Redesigning a minibinder against COX assembly mitochondrial protein

A methionine, set in a short run of hydrophobic residues, is the landmark of this site on COX assembly mitochondrial protein from Cricetidae. The binder is a helical protein of 66 residues. All structures and binding outcomes here are predictions, with no affinity measurements behind them.

Target sequence: MALDPAEQHLRHVEKDVLIPKIMREKARERCAEQVEDFTRCCKDSGILMVVKCRKENSALKDCLTAYYNDPAFYEECKLEYLKEREEFRKTGVPTKKRLQKLPTSM

Starting binder: GILERFQEALKEFASKSEKAKALADFVKDSIEEIVEEQEDNEDVLELYITRAMEALEKEVEDEEDD

Co-folded model of the target and the binder:
Amino acid sequence: MALDPAEQHLRHVEKDVLIPKIMREKARERCAEQVEDFTRCCKDSGILMVVKCRKENSALKDCLTAYYNDPAFYEECKLEYLKEREEFRKTGVPTKKRLQKLPTSM
Amino acid sequence: GILERFQEALKEFASKSEKAKALADFVKDSIEEIVEEQEDNEDVLELYITRAMEALEKEVEDEEDD
């Protein structure tokens, strides 16, 4: 992999916590159709959703897992994180709502 | 978290009748399978359990007087 100056500055928490958190948020958006299908099945099935909606749940899992394993998707999320980090370094102002809760403060 | 709250609510539901107990046991077994399958997918598991909790709450509401 070519050396990217931004990648040289990634810390463990960035690689293991912050970027994966963005990936989960973005993947859920990309799989919104599967989320809707699962939700609809659950509403139609009541408590029996635990058996009746396993196919829809598996489809959602498969969709999310495909993004989690996609190197292009990872790079997209990493670039977004790095842009937000660089903007924060220059301005001191958080630019994105989804990072309002800092995991390291917990 | 949410899984523990669902398990507590399911236990309370199971105490209402023998039919509720049987259904709760079935749901518990099914949830345990899902938890094992979704170990690497925290948000999928959380959504699954959230929907199950909502469904259980509706079952309880439908059986209440008024």
């Amino acid at each position: 992999m070519a050396l990217d100056p931004a990648e040289q500055h990634l810390r463990h928490v960035e690689k293991d916590v912050l970027i994966p958190k963005i990936m989960r948020e973005k993947a859920r958006e990309r799989c919104a159709e599967q989320v809707e299908d699962f939700t609809r099945c659950c509403k139609d099935s009541g408590i029996l959703m635990v058996v009746k909606c396993r196919k829809e749940n598996s489809a959602l899992k498969d969709c999310l897992t495909a993004y989690y394993n996609d190197p292009a998707f990872y790079e997209e999320c990493k670039l977004e994180y790095l842009k937000e980090r660089e903007e924060f370094r220059k301005t001191g102002v958080p630019t994105k709502k989804r990072l309002q809760k800092l995991p390291t403060s917990m | 978290g949410i899984l523990e709250r669902f398990q507590e609510a399911l236990k309370e539901f199971a105490s209402k009748s023998e039919k509720a107990k049987a259904l709760a046991d079935f749901v518990k077994d099914s949830i345990e399978e899902i938890v094992e399958e979704q170990e690497d997918n925290e948000d999928v598991l959380e959504l699954y359990i959230t929907r199950a909790m909502e469904a259980l709450e509706k079952e309880v509401e439908d059986e209440e007087d008024d």

The methionine is target M49. Binder helix 2 runs past target I47, V50, V51 and R54, while helix 3 meets target F38, C42 and M49. Each trial makes replacements in the incumbent, the best binder so far, and is compared with it. Only an improvement is carried forward.

Trial 1. With S30K and Q38N in helix 2 and A55N in helix 3, predicted binding is improved. Binder K30 extends the serine's contact with target V50 to V51, and N38 keeps the glutamine's hydrogen bond to target N57. Binder N55 adds what alanine's methyl cannot: hydrogen bonds to the backbone of target C42 and G46. The credit cannot be divided, and all three replacements enter the incumbent.

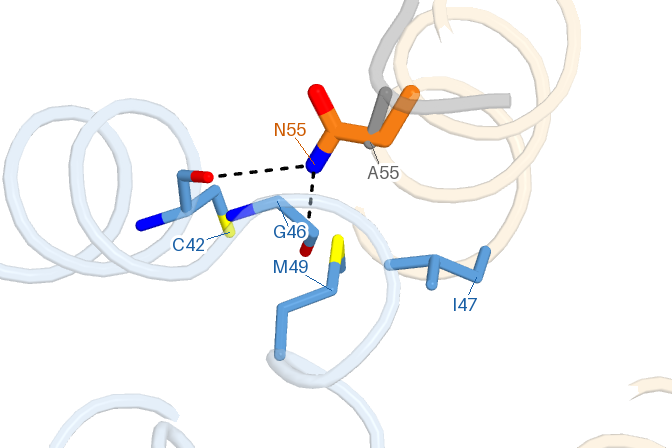
A55N beside target C42, G46, I47 and M49, with the old side chain gray, the new one orange and the target's residues blue. In every panel, a dashed line is a polar contact in that particular model; the description keeps to bonds found in a majority of the models.

Trial 2. F26H in helix 2, N41P in the following loop and L56S in helix 3 greatly reduce predicted binding. The variant cannot be placed reliably on the target. The old phenylalanine lay against target V51, the asparagine against K61, and the leucine grazed I47. Lost hydrophobic surface or a stiffened loop could be responsible.

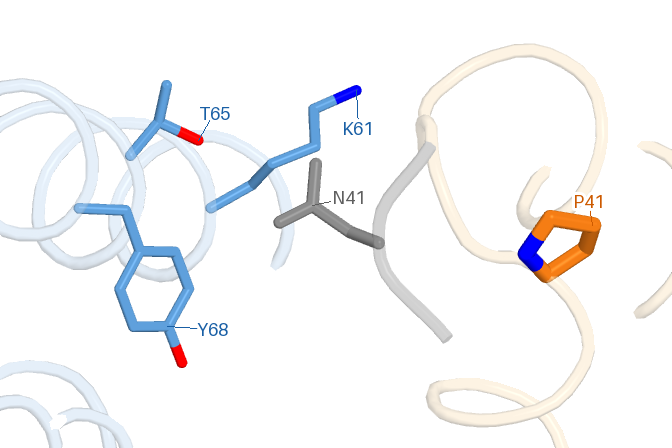
N41P, laid onto the earlier design's pose, near target K61, T65 and Y68.

Trial 3. Y48F, N55T and L56F all fall in helix 3, and predicted binding is reduced. Binder F48 keeps the ring's contacts but lacks the hydrogen bond to the backbone of target M49. Threonine still touches target G46, yet loses the asparagine's backbone hydrogen bonds. Binder F56 rests more fully on target I47, while binder V27 and I31 leave target V50. The new contact apparently does not repay the losses.

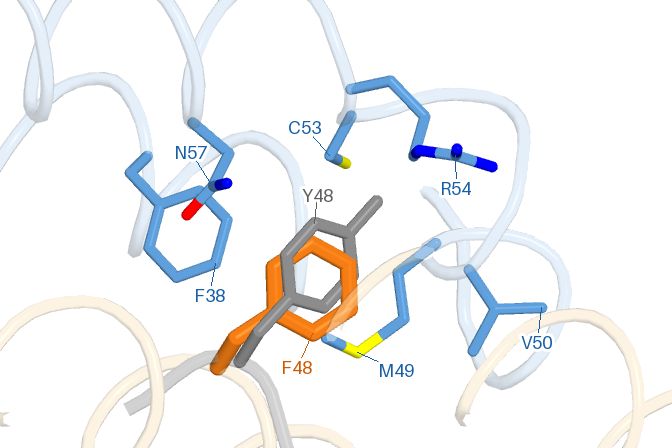
Y48F among target F38, M49, V50, R54 and N57.

Trial 4. V27Y in helix 2 joins L47Y and N55F in helix 3. Predicted binding is sharply reduced, and no dependable complex emerges. The valine had touched target I47 and V50, the leucine F38, and the asparagine the backbone of C42 and G46. Aromatic rings may overcrowd these close quarters.

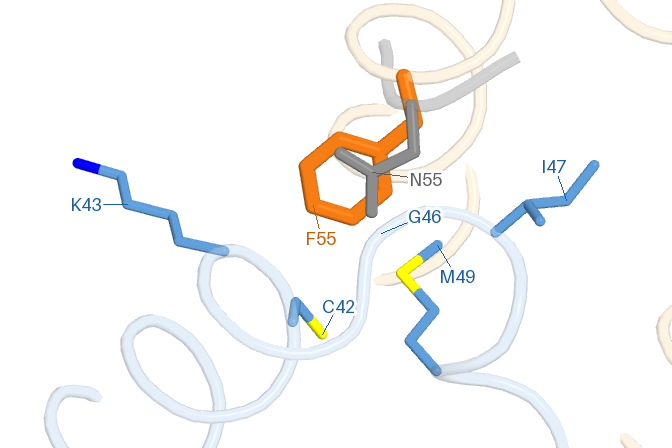
N55F near target C42, G46, I47 and M49.

Trial 5. F6Y in helix 1, with A52N and E59F in helix 3, leaves predicted binding much reduced. Binder position 6 loses its faint touch on target I47, while N52 and F59 retain their predecessors' partners, target M49 and I47. Elsewhere, binder N38 loses its hydrogen bond to target N57, and binder N41 leaves target K61. A polar amide may suit M49 poorly, but the local contacts do little to explain so large a drop.

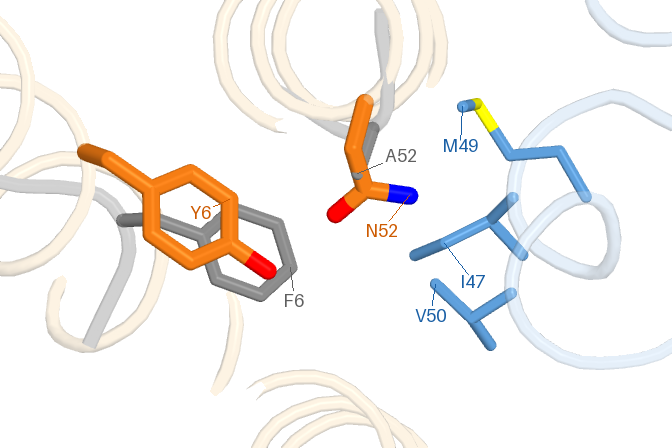
A52N and F6Y with target I47, M49 and V50.

Trial 6. Helix 3 receives V44A, Y48E and N55D, and predicted binding is strongly reduced. The binder's placement becomes uncertain. The valine had only brushed the target, but the tyrosine covered target F38, M49 and V50, a greasy surface ill suited to glutamate. Aspartate also lacks asparagine's ability to donate hydrogen bonds to backbone carbonyls.

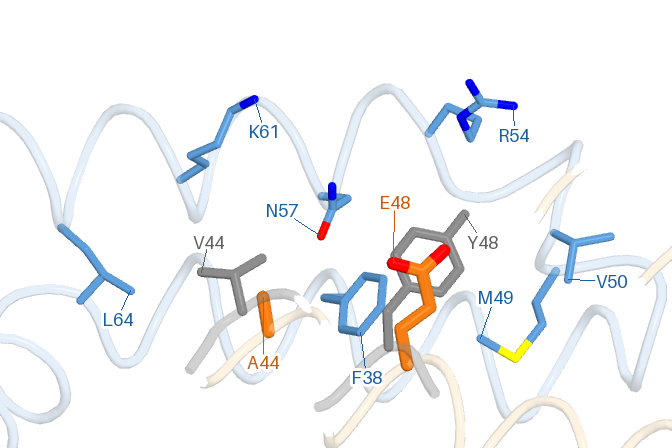
Y48E and V44A, laid onto the earlier design's pose, near target F38, M49, V50, N57 and K61.

Trial 7. After V27N and E37L in helix 2 and E59Q in helix 3, predicted binding is severely reduced. No trustworthy arrangement is found. Asparagine puts a polar group where valine met target I47 and V50, and leucine cannot continue the salt bridge to target R54. Either mismatch could matter, as could altering position 59 beside target I47.

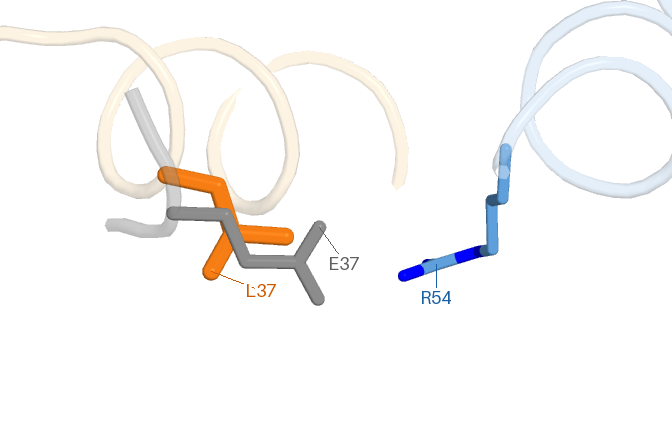
E37L beside target R54.

Trial 8. N38D in helix 2, with V44Q and R51Y in helix 3, leaves predicted binding essentially unchanged. Binder D38 keeps the hydrogen bond to target N57 and adds a salt bridge to K61. Binder Q44 bonds to target N57 and reaches L60, beyond the valine's light touch. Binder Y51 adds target F38 and T39 to the arginine's partners, C42 and M49. Despite the richer interface, the incumbent stays.

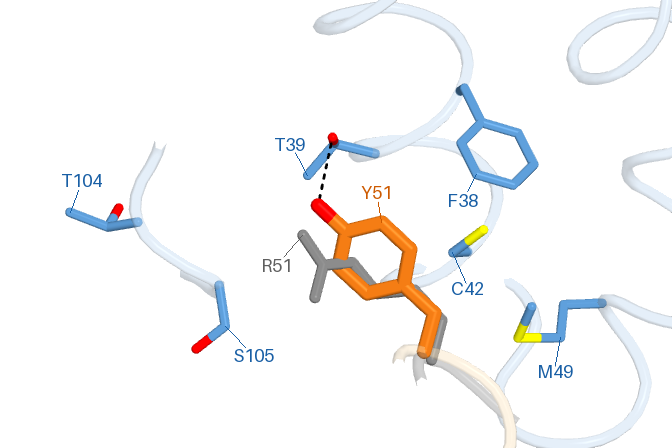
R51Y with target F38, T39, C42 and M49.

Trial 9. R51Y is tried alone in helix 3, and predicted binding is again about the same. The ring touches target F38, T39, C42 and M49, and the tyrosine hydrogen-bonds to T39. Arginine and tyrosine both offer a nonpolar body with a polar tip, which may make them interchangeable here.

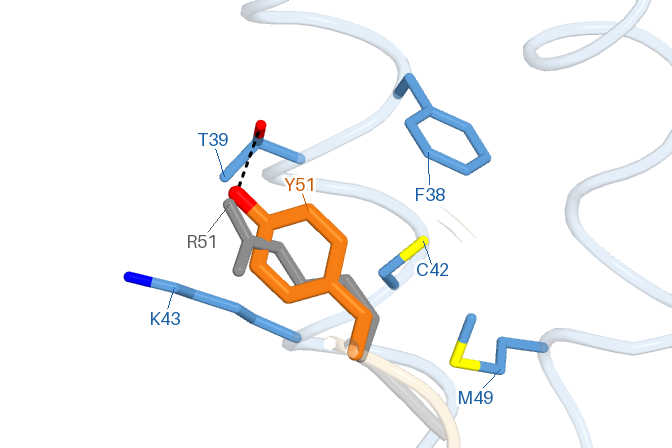
R51Y beside target F38, T39, C42, K43 and M49.

Trial 10. The single replacement A52P, in helix 3, drastically reduces predicted binding. Alanine sat against target M49, whereas the proline variant has no credible docking position. Proline lacks the backbone NH that a helix needs, so it probably distorts this central stretch of the binding surface.

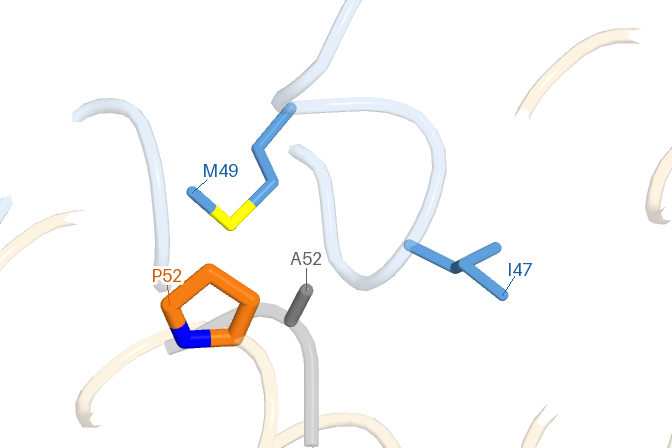
A52P near target I47 and M49.

Trial 11. I31L and N38E in helix 2 accompany N55S in helix 3. Predicted binding is heavily reduced, with the complex left unresolved. The original residues touched target V50, bonded to N57, and bonded to the backbone of C42 and G46, respectively. These conservative-looking replacements alter branching or reach, which may spoil a close fit.

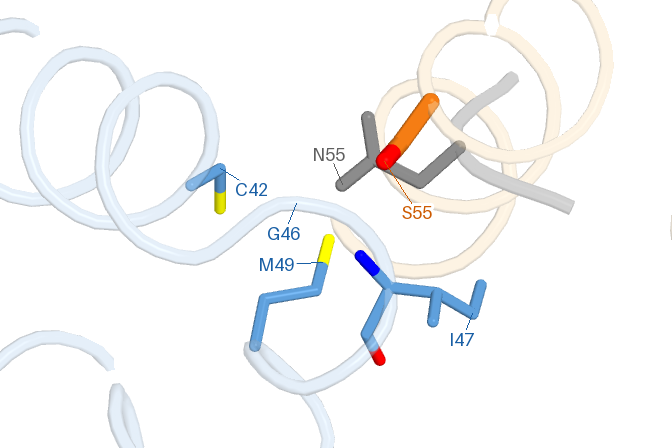
N55S near target C42, G46, I47 and M49.

Trial 12. V44S, near the start of helix 3, improves predicted binding. Valine only skimmed target N57, K61 and L64, while serine lies against K61 and makes a backbone hydrogen bond to N57. A small polar residue may let the helix settle closer, although glutamine also bonded to N57 in trial 8 without a net gain. S44 joins the incumbent.

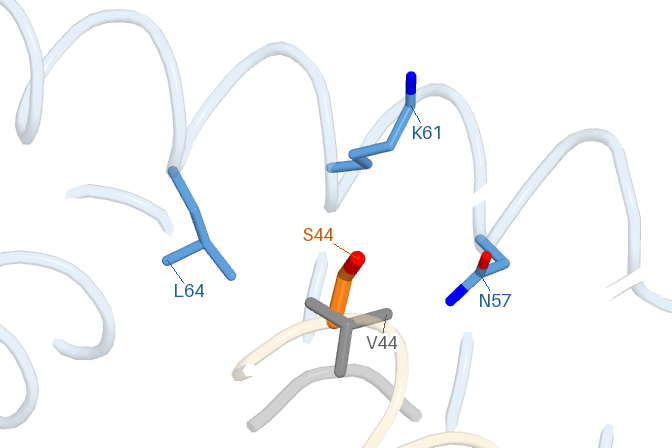
V44S with target N57, K61 and L64.

Trial 13. When F26S and E33L in helix 2 are combined with N55S in helix 3, predicted binding is far lower. Binder position 26 gives up target V51, and position 33 its salt bridge to target R54. Binder S55 bonds to the backbone of target G46 and I47 instead of C42 and G46, while S44 loses its bond to target N57. Both helices seem to lose their hold.

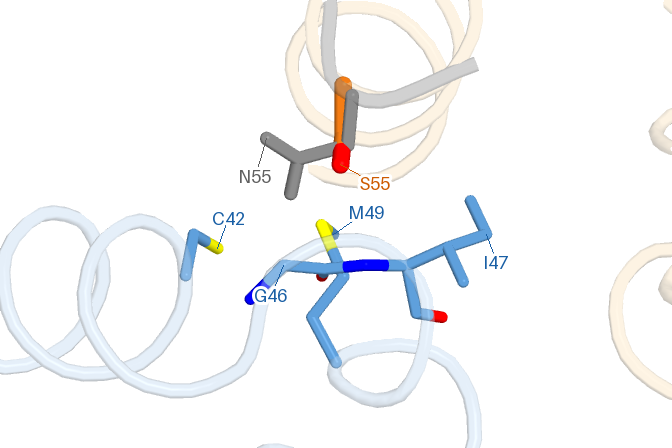
N55S beside target C42, G46, I47 and M49.

Trial 14. With I34V in helix 2 and L47M and Y48F in helix 3, predicted binding is improved. Binder V34 keeps target R54 but releases V50. Flexible M47 trades the leucine's contact with target F38 for R28, V35 and L60. Binder F48 still covers target F38, M49, V50 and N57, so the tyrosine hydroxyl, also removed in trial 3, is not essential. Methionine's reach is a plausible but untested cause of the gain, and all three pass into the incumbent.

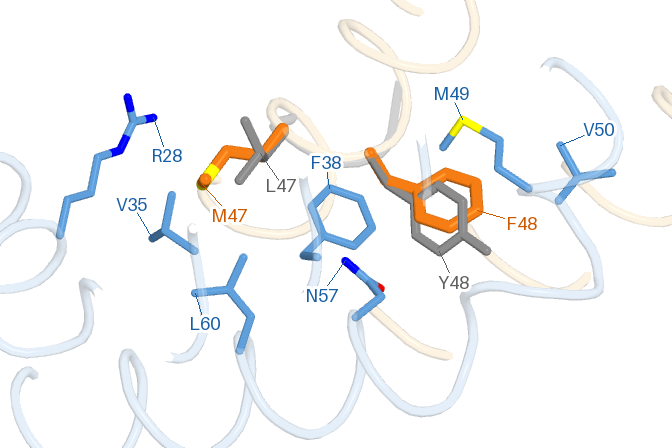
Y48F and L47M among target R28, V35, F38, M49, V50 and L60.

Trial 15. E33P in helix 2 reduces predicted binding. The salt bridge to target R54 dwindles to a glancing contact. Binder F26 moves from target V51 to L48 and V50, while binder L23 and I31 lose target I47 and V50. Proline probably shifts the helix as well as removing the charge.

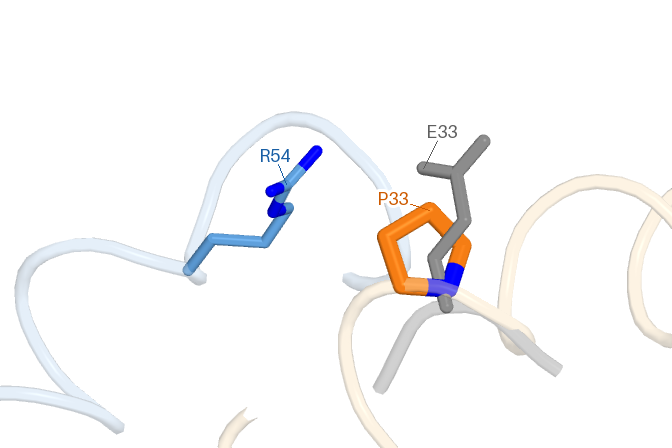
E33P next to target R54.

Trial 16. N38L, at the end of helix 2, brings a large reduction in predicted binding. Leucine still touches target K61 but cannot hydrogen-bond to N57. Binder D40 also loses its salt bridge to target K61, and L23 leaves target I47. Aspartate kept the N57 bond and was tolerated in trial 8, suggesting that this position needs a polar group.

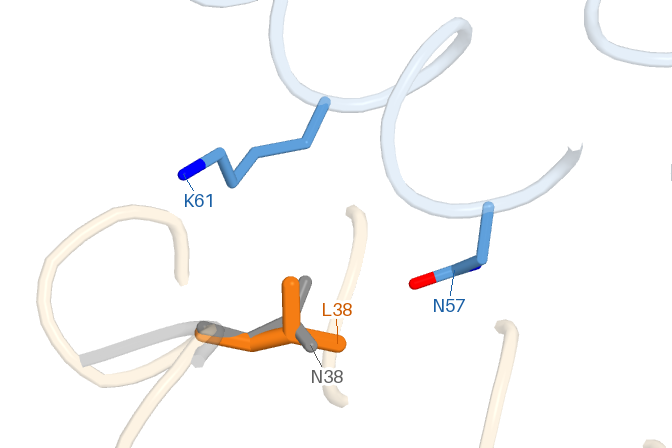
N38L with target N57 and K61.

Trial 17. E18P and E33P in helix 2 come with R51M in helix 3, and predicted binding is reduced. Binder position 18 has no lasting target contact before or after. P33 touches target R54 without a salt bridge, and the helix 2 contacts rearrange much as in trial 15. Binder M51 retains target F38, C42 and M49 but loses arginine's hydrogen bond to T39.

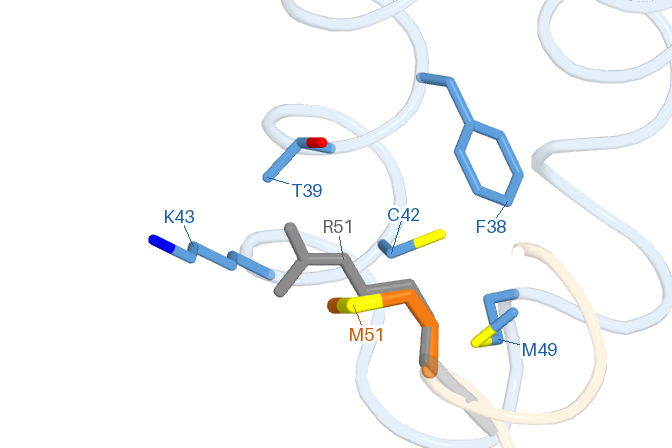
R51M near target F38, T39, C42 and M49.

Trial 18. E33P in helix 2, E39K in the next loop and R51M in helix 3 give reduced predicted binding. Binder position 39 engages the target with neither charge. The salt bridge to target R54 and the hydrogen bond to T39 again disappear. Because E33P alone causes a comparable decline, the other replacements cannot be shown to hurt.

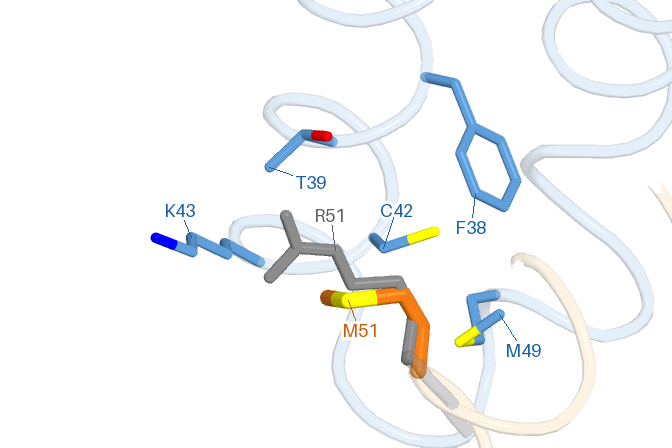
R51M with target F38, T39, C42, K43 and M49.

The best design is the incumbent from trial 14, carrying S30K, I34V, Q38N, V44S, L47M, Y48F and A55N. Its modelled interface is well defined, and its predicted binding is greatly improved over the start.

Final binder: GILERFQEALKEFASKSEKAKALADFVKDKIEEVVEENEDNEDSLEMFITRAMENLEKEVEDEEDD

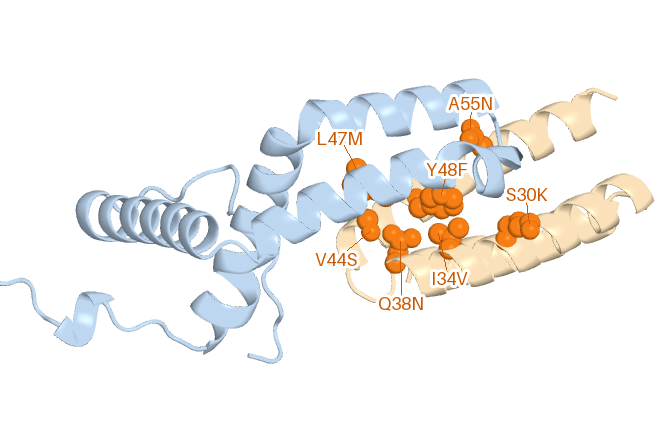
The whole final complex, with the target pale blue, the binder pale orange and side chains that differ from the start as orange spheres.

The predictions favor hydrophobic cover for the target's I47 to V51 stretch, supplied by binder L23, F26, V27, I31, an aromatic ring at 48 and alanine at 52. Binder M47 extends that cover toward target V35 and L60, and position 51 accepts arginine or tyrosine beside target T39.

Around this core, they favor glutamates at binder 33 and 37 for target R54, a short polar side chain at 38 for target N57, and serine at 44 near target K61. Asparagine at binder 55 suits the target backbone at C42 and G46, though it was never changed alone. The clearest things to avoid are proline at binder 33 or 52 and leucine at 38. Designs that put polar or charged groups in place of the hydrophobic cover also fare poorly in these predictions, and extra contacts alone are no assurance of a gain.